# Side-chain swaps in an antibody Fv directed at PrtN

The target is the pyocin activator protein PrtN.

Target sequence: MNTAFLLMAKYNGTPIIPAQQVCDDFFPHLTLVKFLRKISDGQIPLPLVRIEASQKSAKGVHLQDLAEYLDARRSEAQREFQQMYG

Starting Fv, numbered sequentially along each chain: VH: QVQLVQSGAEVKKPGSSVKVSCKASGGTLRNYIVSWVRQAPGQGLEWMGGIGPTLDITNYAQKFQGRVTITADESTSTAYMELSSLRSEDTAVYYCARTLKERVDGRIPNSLALAIWGQGTTVTVSS VL: QSALTQPASVSASPGQSITISCTGTSSDVVDYDGVSWYQQHPGKAPKLLIFDVSRRPSGVSHRFSGSKSGNTASLTISGLQAEDEADYYCASLDSNAALVFGTGTKVTVL

In silico complex, binder last:
Amino acid sequence: MNTAFLLMAKYNGTPIIPAQQVCDDFFPHLTLVKFLRKISDGQIPLPLVRIEASQKSAKGVHLQDLAEYLDARRSEAQREFQQMYG
Amino acid sequence: QVQLVQSGAEVKKPGSSVKVSCKASGGTLRNYIVSWVRQAPGQGLEWMGGIGPTLDITNYAQKFQGRVTITADESTSTAYMELSSLRSEDTAVYYCARTLKERVDGRIPNSLALAIWGQGTTVTVSS
Amino acid sequence: QSALTQPASVSASPGQSITISCTGTSSDVVDYDGVSWYQQHPGKAPKLLIFDVSRRPSGVSHRFSGSKSGNTASLTISGLQAEDEADYYCASLDSNAALVFGTGTKVTVL
Repeated sequence: MNTAFLLMAKYNGTPIIPAQQVCDDFFPHLTLVKFLRKISDGQIPLPLVRIEASQKSAKGVHLQDLAEYLDARRSEAQREFQQMYG
Repeated sequence: QVQLVQSGAEVKKPGSSVKVSCKASGGTLRNYIVSWVRQAPGQGLEWMGGIGPTLDITNYAQKFQGRVTITADESTSTAYMELSSLRSEDTAVYYCARTLKERVDGRIPNSLALAIWGQGTTVTVSS
Repeated sequence: QSALTQPASVSASPGQSITISCTGTSSDVVDYDGVSWYQQHPGKAPKLLIFDVSRRPSGVSHRFSGSKSGNTASLTISGLQAEDEADYYCASLDSNAALVFGTGTKVTVL
């Protein structure tokens, strides 16, 4: 499975995806504020990228970091499934 | 107005390789996906693979895995497709195509829609 | 090889409407929210008509519309004109992020 290419197809080759769009697409149970807080608390291991140097600049997620996160979640789910039903 | 201009027709012998170029004129390949699609005579469209040039991330159709190599040079706005170990059934028109960047309700479309197509490159494989 | 099945041909008279179906044969192959449609005249490159099931790119006639129901996407051409005589292909992503084209439909204007 080529998760990075899937994400490129989803985001039309955009390398840094706005945090709001990542939240809407993959964390629909969270508001943006909650999503960003869970990232800063370490509960969601996704690095945030500031698009500009400003502290108030819009934040995004690098496409390859998102791909790695999703692959890790898939690997964990597969391990859990094998332990329960394996 | 963006155009994709492909290299000229090729006649090749079985067992050889072909490399087709696709240059973006009046635009860029940055932050787009470029796909290669072929069409054998009288047949339908067949996706071979694609590349996101900015991050150099590729994907290939399983049928062509191991025979096709897709690359891009972002500085020259040019993508390339090389097909090796050519056979007579590889005789086809080869198209490059670039994805759509039109936003829908302020969001990036979630499909691999191919908006801009090259003129096609005919590759003929014969003895 | 294609998991997206289209009728081989469809014909109608000028001014009539036609609908071309595009049916997935496996849930692993078709992204029903991302279906696109292409028109191809003989000897020409394909032209994008519809993306995201029902959206038209700038410059495409409102006579072309797209929809979906279940595992079937549809392209409707209303007010059929002679220049609509062409081949039409649907496309969608499979679970491996490979673009899959439908089998193609030849439209004949009678």

Every structure and every conclusion about binding here comes from computational prediction rather than measurement.

## 1. Light-chain L93F

For light-chain L93F, the predicted call is no difference. Neither the starting design nor this variant, with an aromatic ring in CDR-L3, settles into a reliable pose, so there are no contacts to interpret. The starting design remains the current lead.

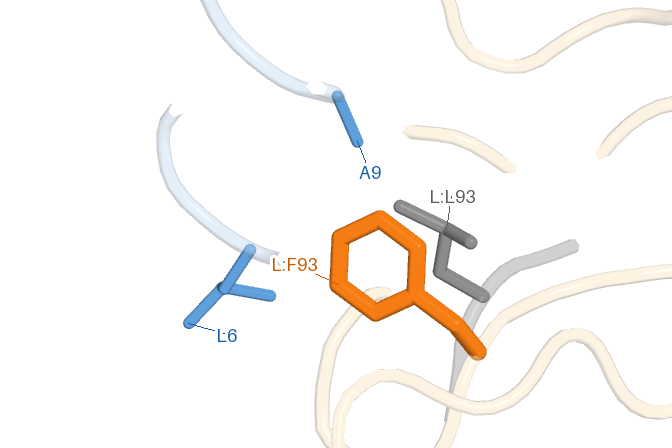
Light-chain L93F with target Leu6 and Ala9; close-ups show the old side chain in gray, the new in orange and target residues in blue. Throughout, dashed lines are the polar contacts of just the one model drawn; the text follows the consensus of the predictions, so the two can differ.

## 2. Heavy-chain L100S

Modeling suggests that heavy-chain L100S gains affinity for the target. A defined pose emerges, in which the backbone of Ser100 in CDR-H3 hydrogen-bonds to target Asn12. Leucine has the same backbone, so the smaller serine probably helps by letting the loop approach. This variant becomes the current lead.

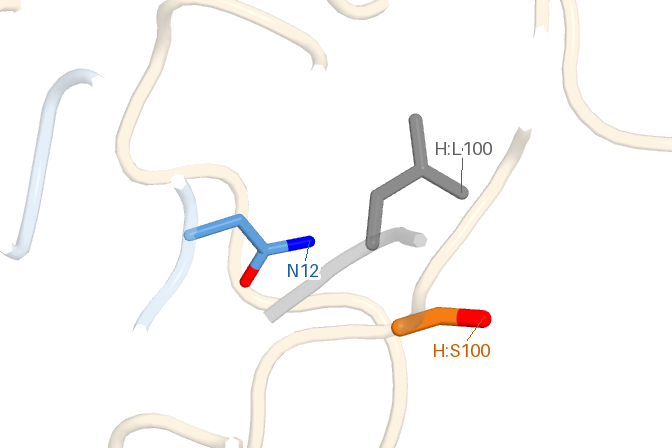
Heavy-chain L100S with target Asn12.

## 3. Heavy-chain I57W

With heavy-chain I57W, the Fv is expected to bind more loosely. Ile57 in CDR-H2 rests against Ala4, Phe5 and Met8 of the target's first helix, whereas tryptophan leaves the pose uncertain. The indole is probably too bulky for this hydrophobic patch, and Ile57 stays.

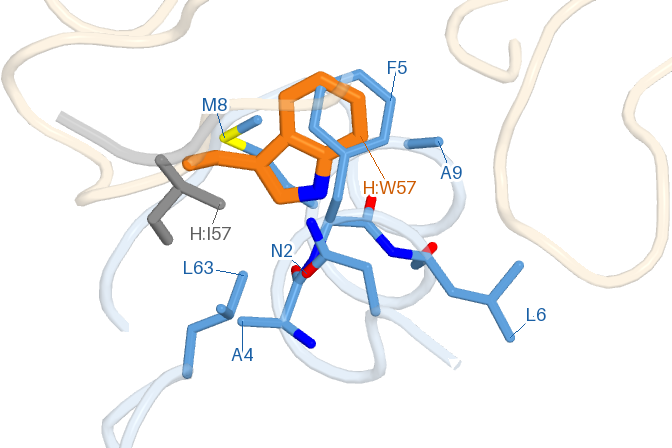
Heavy-chain I57W laid onto the earlier design's pose, with target residues including Ala4, Phe5 and Met8.

## 4. Heavy-chain L55I

Heavy-chain L55I draws a prediction of weaker binding. Leu55 in CDR-H2 packs against target Pro15 and His62, but its isomer yields no dependable pose. Size and hydrophobicity barely change, suggesting that branching nearer the backbone spoils the fit. Leu55 is retained.

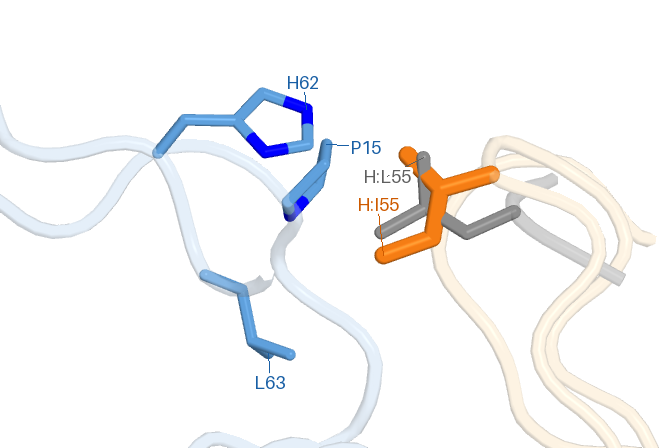
Heavy-chain L55I with target Pro15, His62 and Leu63.

## 5. Heavy-chain G52Y

The model indicates that heavy-chain G52Y costs affinity. Gly52, also in CDR-H2, only grazes target Met8, and with tyrosine the complex is no longer confidently placed. That light contact may reflect a lack of room rather than a cavity to fill. Glycine stays.

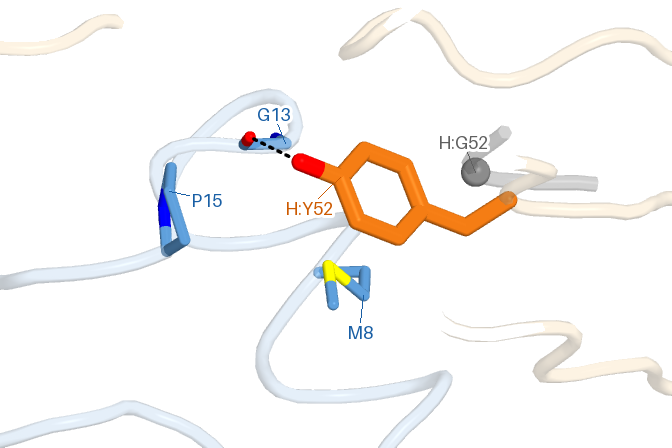
Heavy-chain G52Y with target Met8, Gly13 and Pro15.

## 6. Heavy-chain N110Q

Heavy-chain N110Q is predicted to bind far more tightly. Asn110 brushes target Ala9 and Lys10, and the longer glutamine adds only a faint touch on target Gln21.

The larger changes lie elsewhere in CDR-H3. Heavy-chain Ile108 now packs against target Asn12, the Pro109 backbone hydrogen-bonds to that same residue, and Leu112 meets target Phe5. Heavy-chain Thr99 and Lys101 give up hydrogen bonds to target Asn12 and Thr14 respectively, while Arg107 leaves target Gln21. The gain seems to come from reseating the loop, and this variant becomes the current lead.

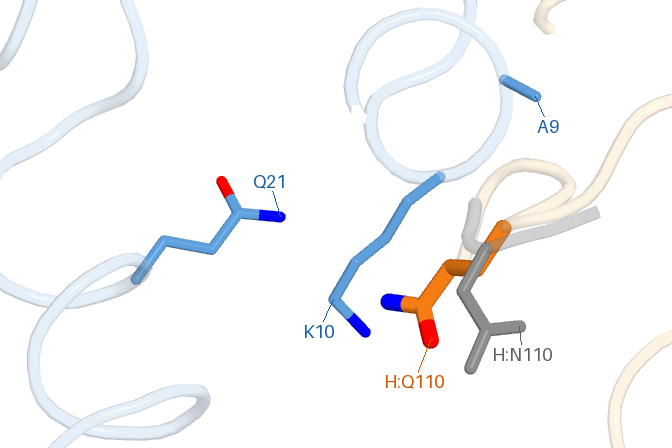
Heavy-chain N110Q with target Ala9, Lys10 and Gln21.

## 7. Heavy-chain N31Y

The computed verdict on heavy-chain N31Y is no change. Both side chains pack from CDR-H1 against target Pro15, although heavy-chain Thr54 loses its contact with that proline in the variant. Any benefit from the ring may be offset by this loss. Asn31 stays.

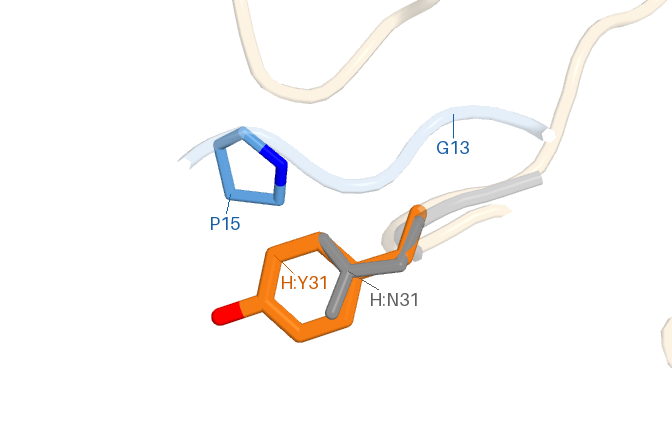
Heavy-chain N31Y with target Gly13 and Pro15.

## 8. Light-chain L93Q

Modeling suggests that light-chain L93Q lowers affinity. Leu93 skims target Leu6 and Ala9, while glutamine skims Phe5 and Ala9. A polar amide may be a poor neighbor for this nonpolar helix face, though such slight contacts explain little. Leucine is kept.

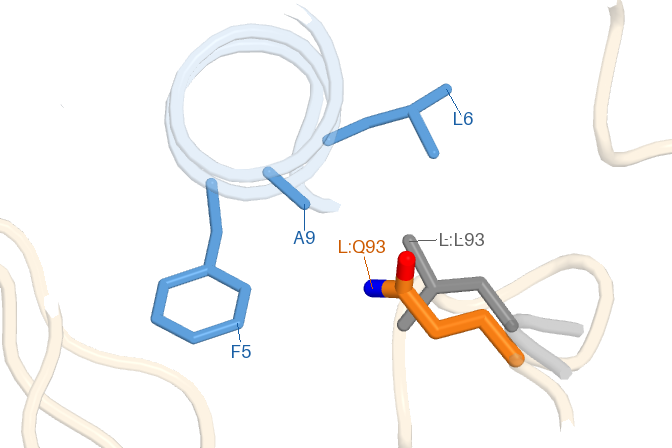
Light-chain L93Q with target Phe5, Leu6 and Ala9.

## 9. Heavy-chain P109Q

With heavy-chain P109Q, much looser binding is expected. The proline's backbone hydrogen bond to target Asn12 disappears, and glutamine only brushes Lys10 and Asn12. Heavy-chain Lys101 packs against target Asn12, and Arg107 returns to target Gln21, sitting near the like charge of Lys10. Heavy-chain Ile33, Trp47 and Thr54 lose contact with target Gly13, Phe5 and Pro15 respectively. Proline's rigidity probably holds CDR-H3 in shape, and it stays.

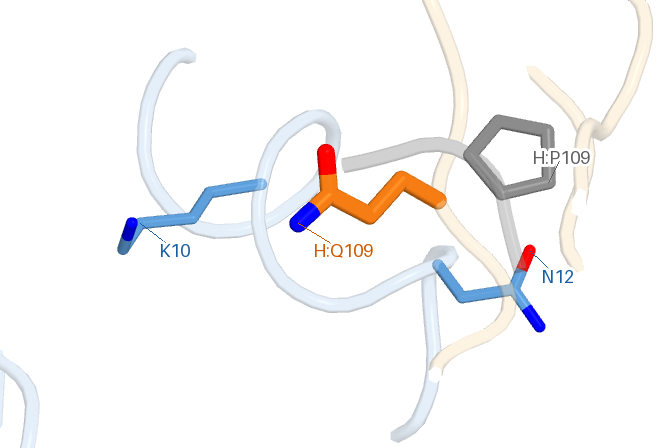
Heavy-chain P109Q with target Lys10 and Asn12.

## 10. Heavy-chain Q110E

For heavy-chain Q110E, the predicted call is a tie. Glutamate keeps the faint contacts with target Ala9 and Lys10, forms no salt bridge to the lysine, and drops Gln21. Since both glutamine and glutamate serve better than asparagine, length appears to matter more than charge. Gln110 remains.

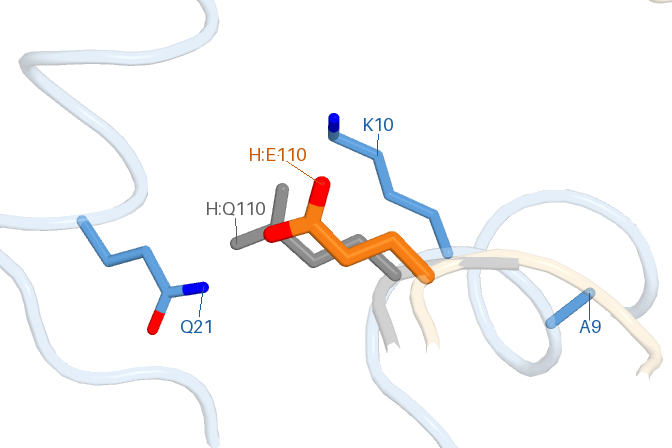
Heavy-chain Q110E with target Ala9, Lys10 and Gln21.

## 11. Heavy-chain S111I

The model indicates a large loss of affinity upon heavy-chain S111I. Either residue just reaches target Ala9 and Lys10, but the contacts that heavy-chain Ile108, Pro109 and Leu112 gained with N110Q vanish. The earlier hydrogen bonds from heavy-chain Thr99 and Lys101 return, and Ile33 meets target Asn12. The bulky, branched side chain apparently pushes CDR-H3 back toward its former arrangement, so Ser111 stays.

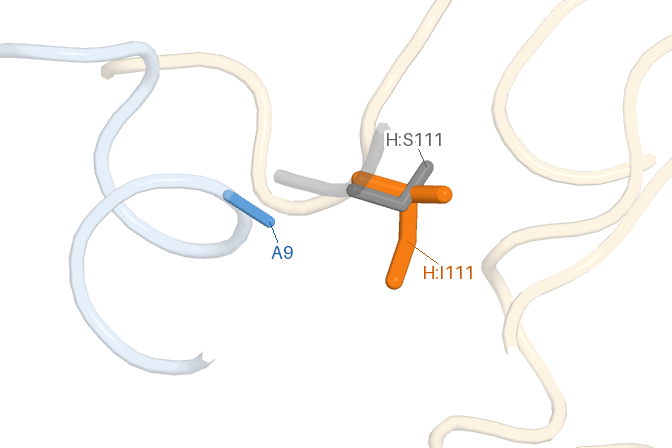
Heavy-chain S111I with target Ala9.

## 12. Heavy-chain S100D

Heavy-chain S100D is predicted to bind far more loosely. Aspartate preserves the backbone hydrogen bond to target Asn12, yet heavy-chain Pro109 and Leu112 let go of target Asn12 and Phe5. Heavy-chain Thr99, Lys101 and Arg107 resume their former contacts. The added size or charge probably disturbs the loop, and serine is retained.

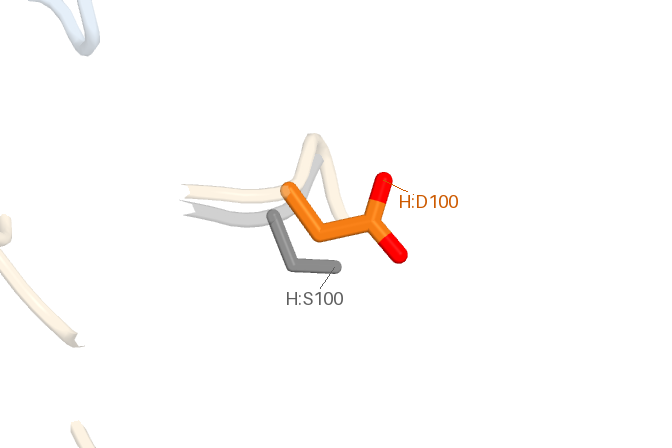
Heavy-chain S100D, with no target residue close enough to be drawn.

## 13. Heavy-chain I57T

The computed verdict on heavy-chain I57T is weaker binding. Threonine still packs against target Ala4, Phe5 and Met8, but offers less nonpolar surface, and heavy-chain Leu55 loses target His62. Together with I57W, this points to a site suited to a medium-sized hydrophobic residue. Ile57 stays.

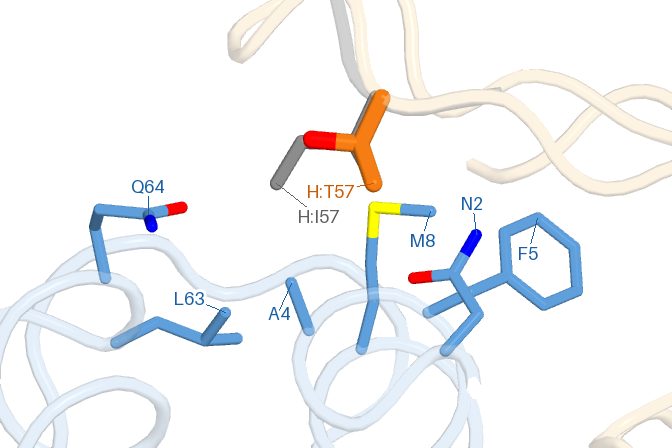
Heavy-chain I57T with target residues including Ala4, Phe5 and Met8.

## 14. Heavy-chain S100L

Modeling suggests that heavy-chain S100L sharply reduces affinity. Restoring leucine replaces a complex in which Ser100 bonds to target Asn12 with one that cannot be reliably placed. Gln110 therefore does not make up for losing the serine, which is kept.

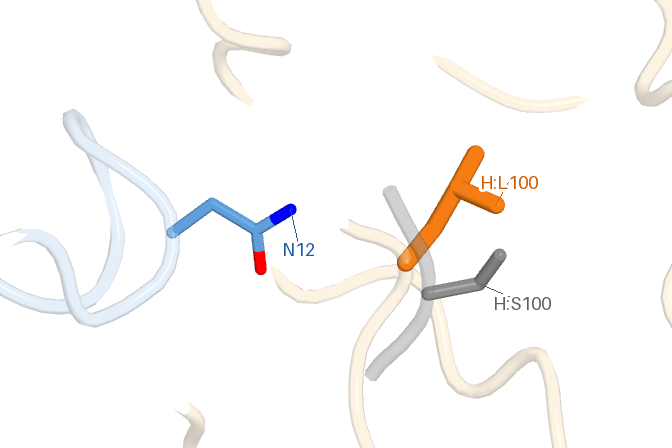
Heavy-chain S100L with target Asn12.

## 15. Heavy-chain N59S

With heavy-chain N59S, tighter binding is expected. Asn59 in CDR-H2 hydrogen-bonds to target Asn2 and packs against Asn2 and Phe5, whereas serine keeps only the Phe5 contact. These losses do not explain the gain, although a smaller side chain might ease crowding. The variant becomes the current lead.

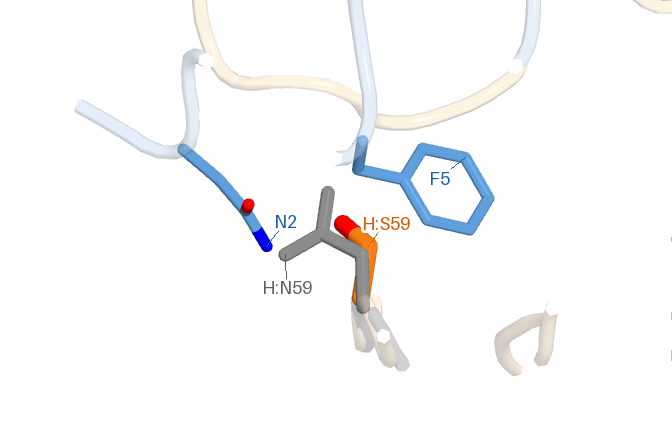
Heavy-chain N59S with target Asn2 and Phe5.

## 16. Heavy-chain K101Y

Heavy-chain K101Y draws a prediction of much weaker binding. Lys101 in CDR-H3 hydrogen-bonds to the backbone of target Asn12, while tyrosine bonds to Thr14 instead. Heavy-chain Arg107 gains a salt bridge to target Asp24 and Ile108 meets target Tyr11, but Pro109 and Leu112 again lose their partners. The new contacts seem a poor exchange, and Lys101 stays.

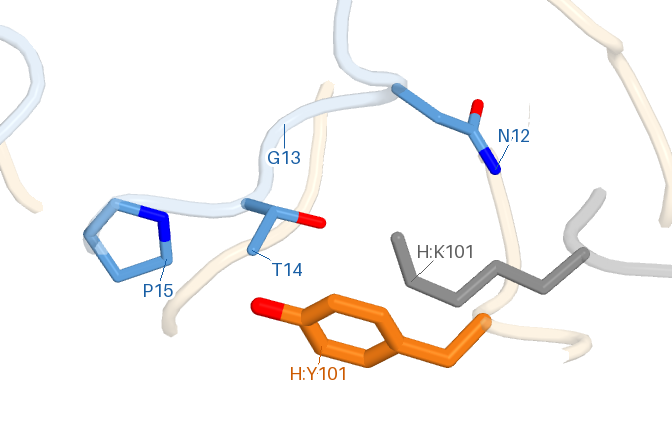
Heavy-chain K101Y with target Asn12, Gly13, Thr14 and Pro15.

## 17. Light-chain A97Y

The model indicates that light-chain A97Y loses a great deal of affinity. Ala97 in CDR-L3 nestles against target Asn2, Phe5 and Leu6. Tyrosine keeps Asn2 and Leu6 and reaches Met1 and Thr3, but gives up Phe5. Heavy-chain Lys101 bonds to target Thr14, and Ser111 forms a backbone-to-backbone hydrogen bond with target Ala9. The ring may wedge the target out of position, and alanine is kept.

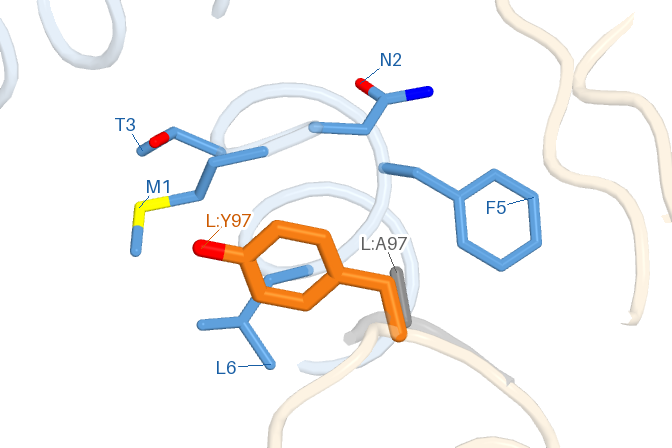
Light-chain A97Y with target Met1, Asn2, Thr3, Phe5 and Leu6.

## What PrtN asks of a binder

The best design carries heavy-chain L100S+N110Q+N59S. It has a confidently modeled interface and is predicted to bind far better than the starting Fv.

Final sequence: VH: QVQLVQSGAEVKKPGSSVKVSCKASGGTLRNYIVSWVRQAPGQGLEWMGGIGPTLDITSYAQKFQGRVTITADESTSTAYMELSSLRSEDTAVYYCARTSKERVDGRIPQSLALAIWGQGTTVTVSS VL: QSALTQPASVSASPGQSITISCTGTSSDVVDYDGVSWYQQHPGKAPKLLIFDVSRRPSGVSHRFSGSKSGNTASLTISGLQAEDEADYYCASLDSNAALVFGTGTKVTVL

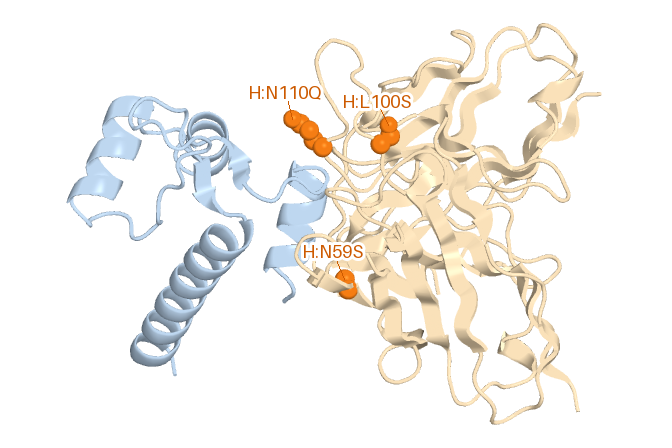
The final complex, with the target pale blue, the binder pale orange and side chains that differ from the start as orange spheres.

The predictions favor close nonpolar packing on the target's first helix. Target Phe5 is surrounded by heavy-chain Ile33, Trp47, Ile57, Ser59 and Leu112 and by light-chain Ala97. Heavy-chain position 57 prefers a medium-sized hydrophobe, and position 55 prefers leucine to isoleucine against target Pro15 and His62. Small residues fare best at heavy-chain 52 and 59 and light-chain 97.

The other anchor is target Asn12, held by the backbones of heavy-chain Ser100 and Pro109, a hydrogen bond from Lys101 and packing from Ile108. Here the predictions favor side chains that appear to preserve the shape of CDR-H3: serine at 100 and 111, lysine at 101, proline at 109, and glutamine or glutamate at 110.

They disfavor large aromatics at the close-fitting sites, more polar residues at heavy-chain 57 or light-chain 93, and swaps that buy new hydrogen bonds or salt bridges at the expense of the hold on target Asn12 and Phe5.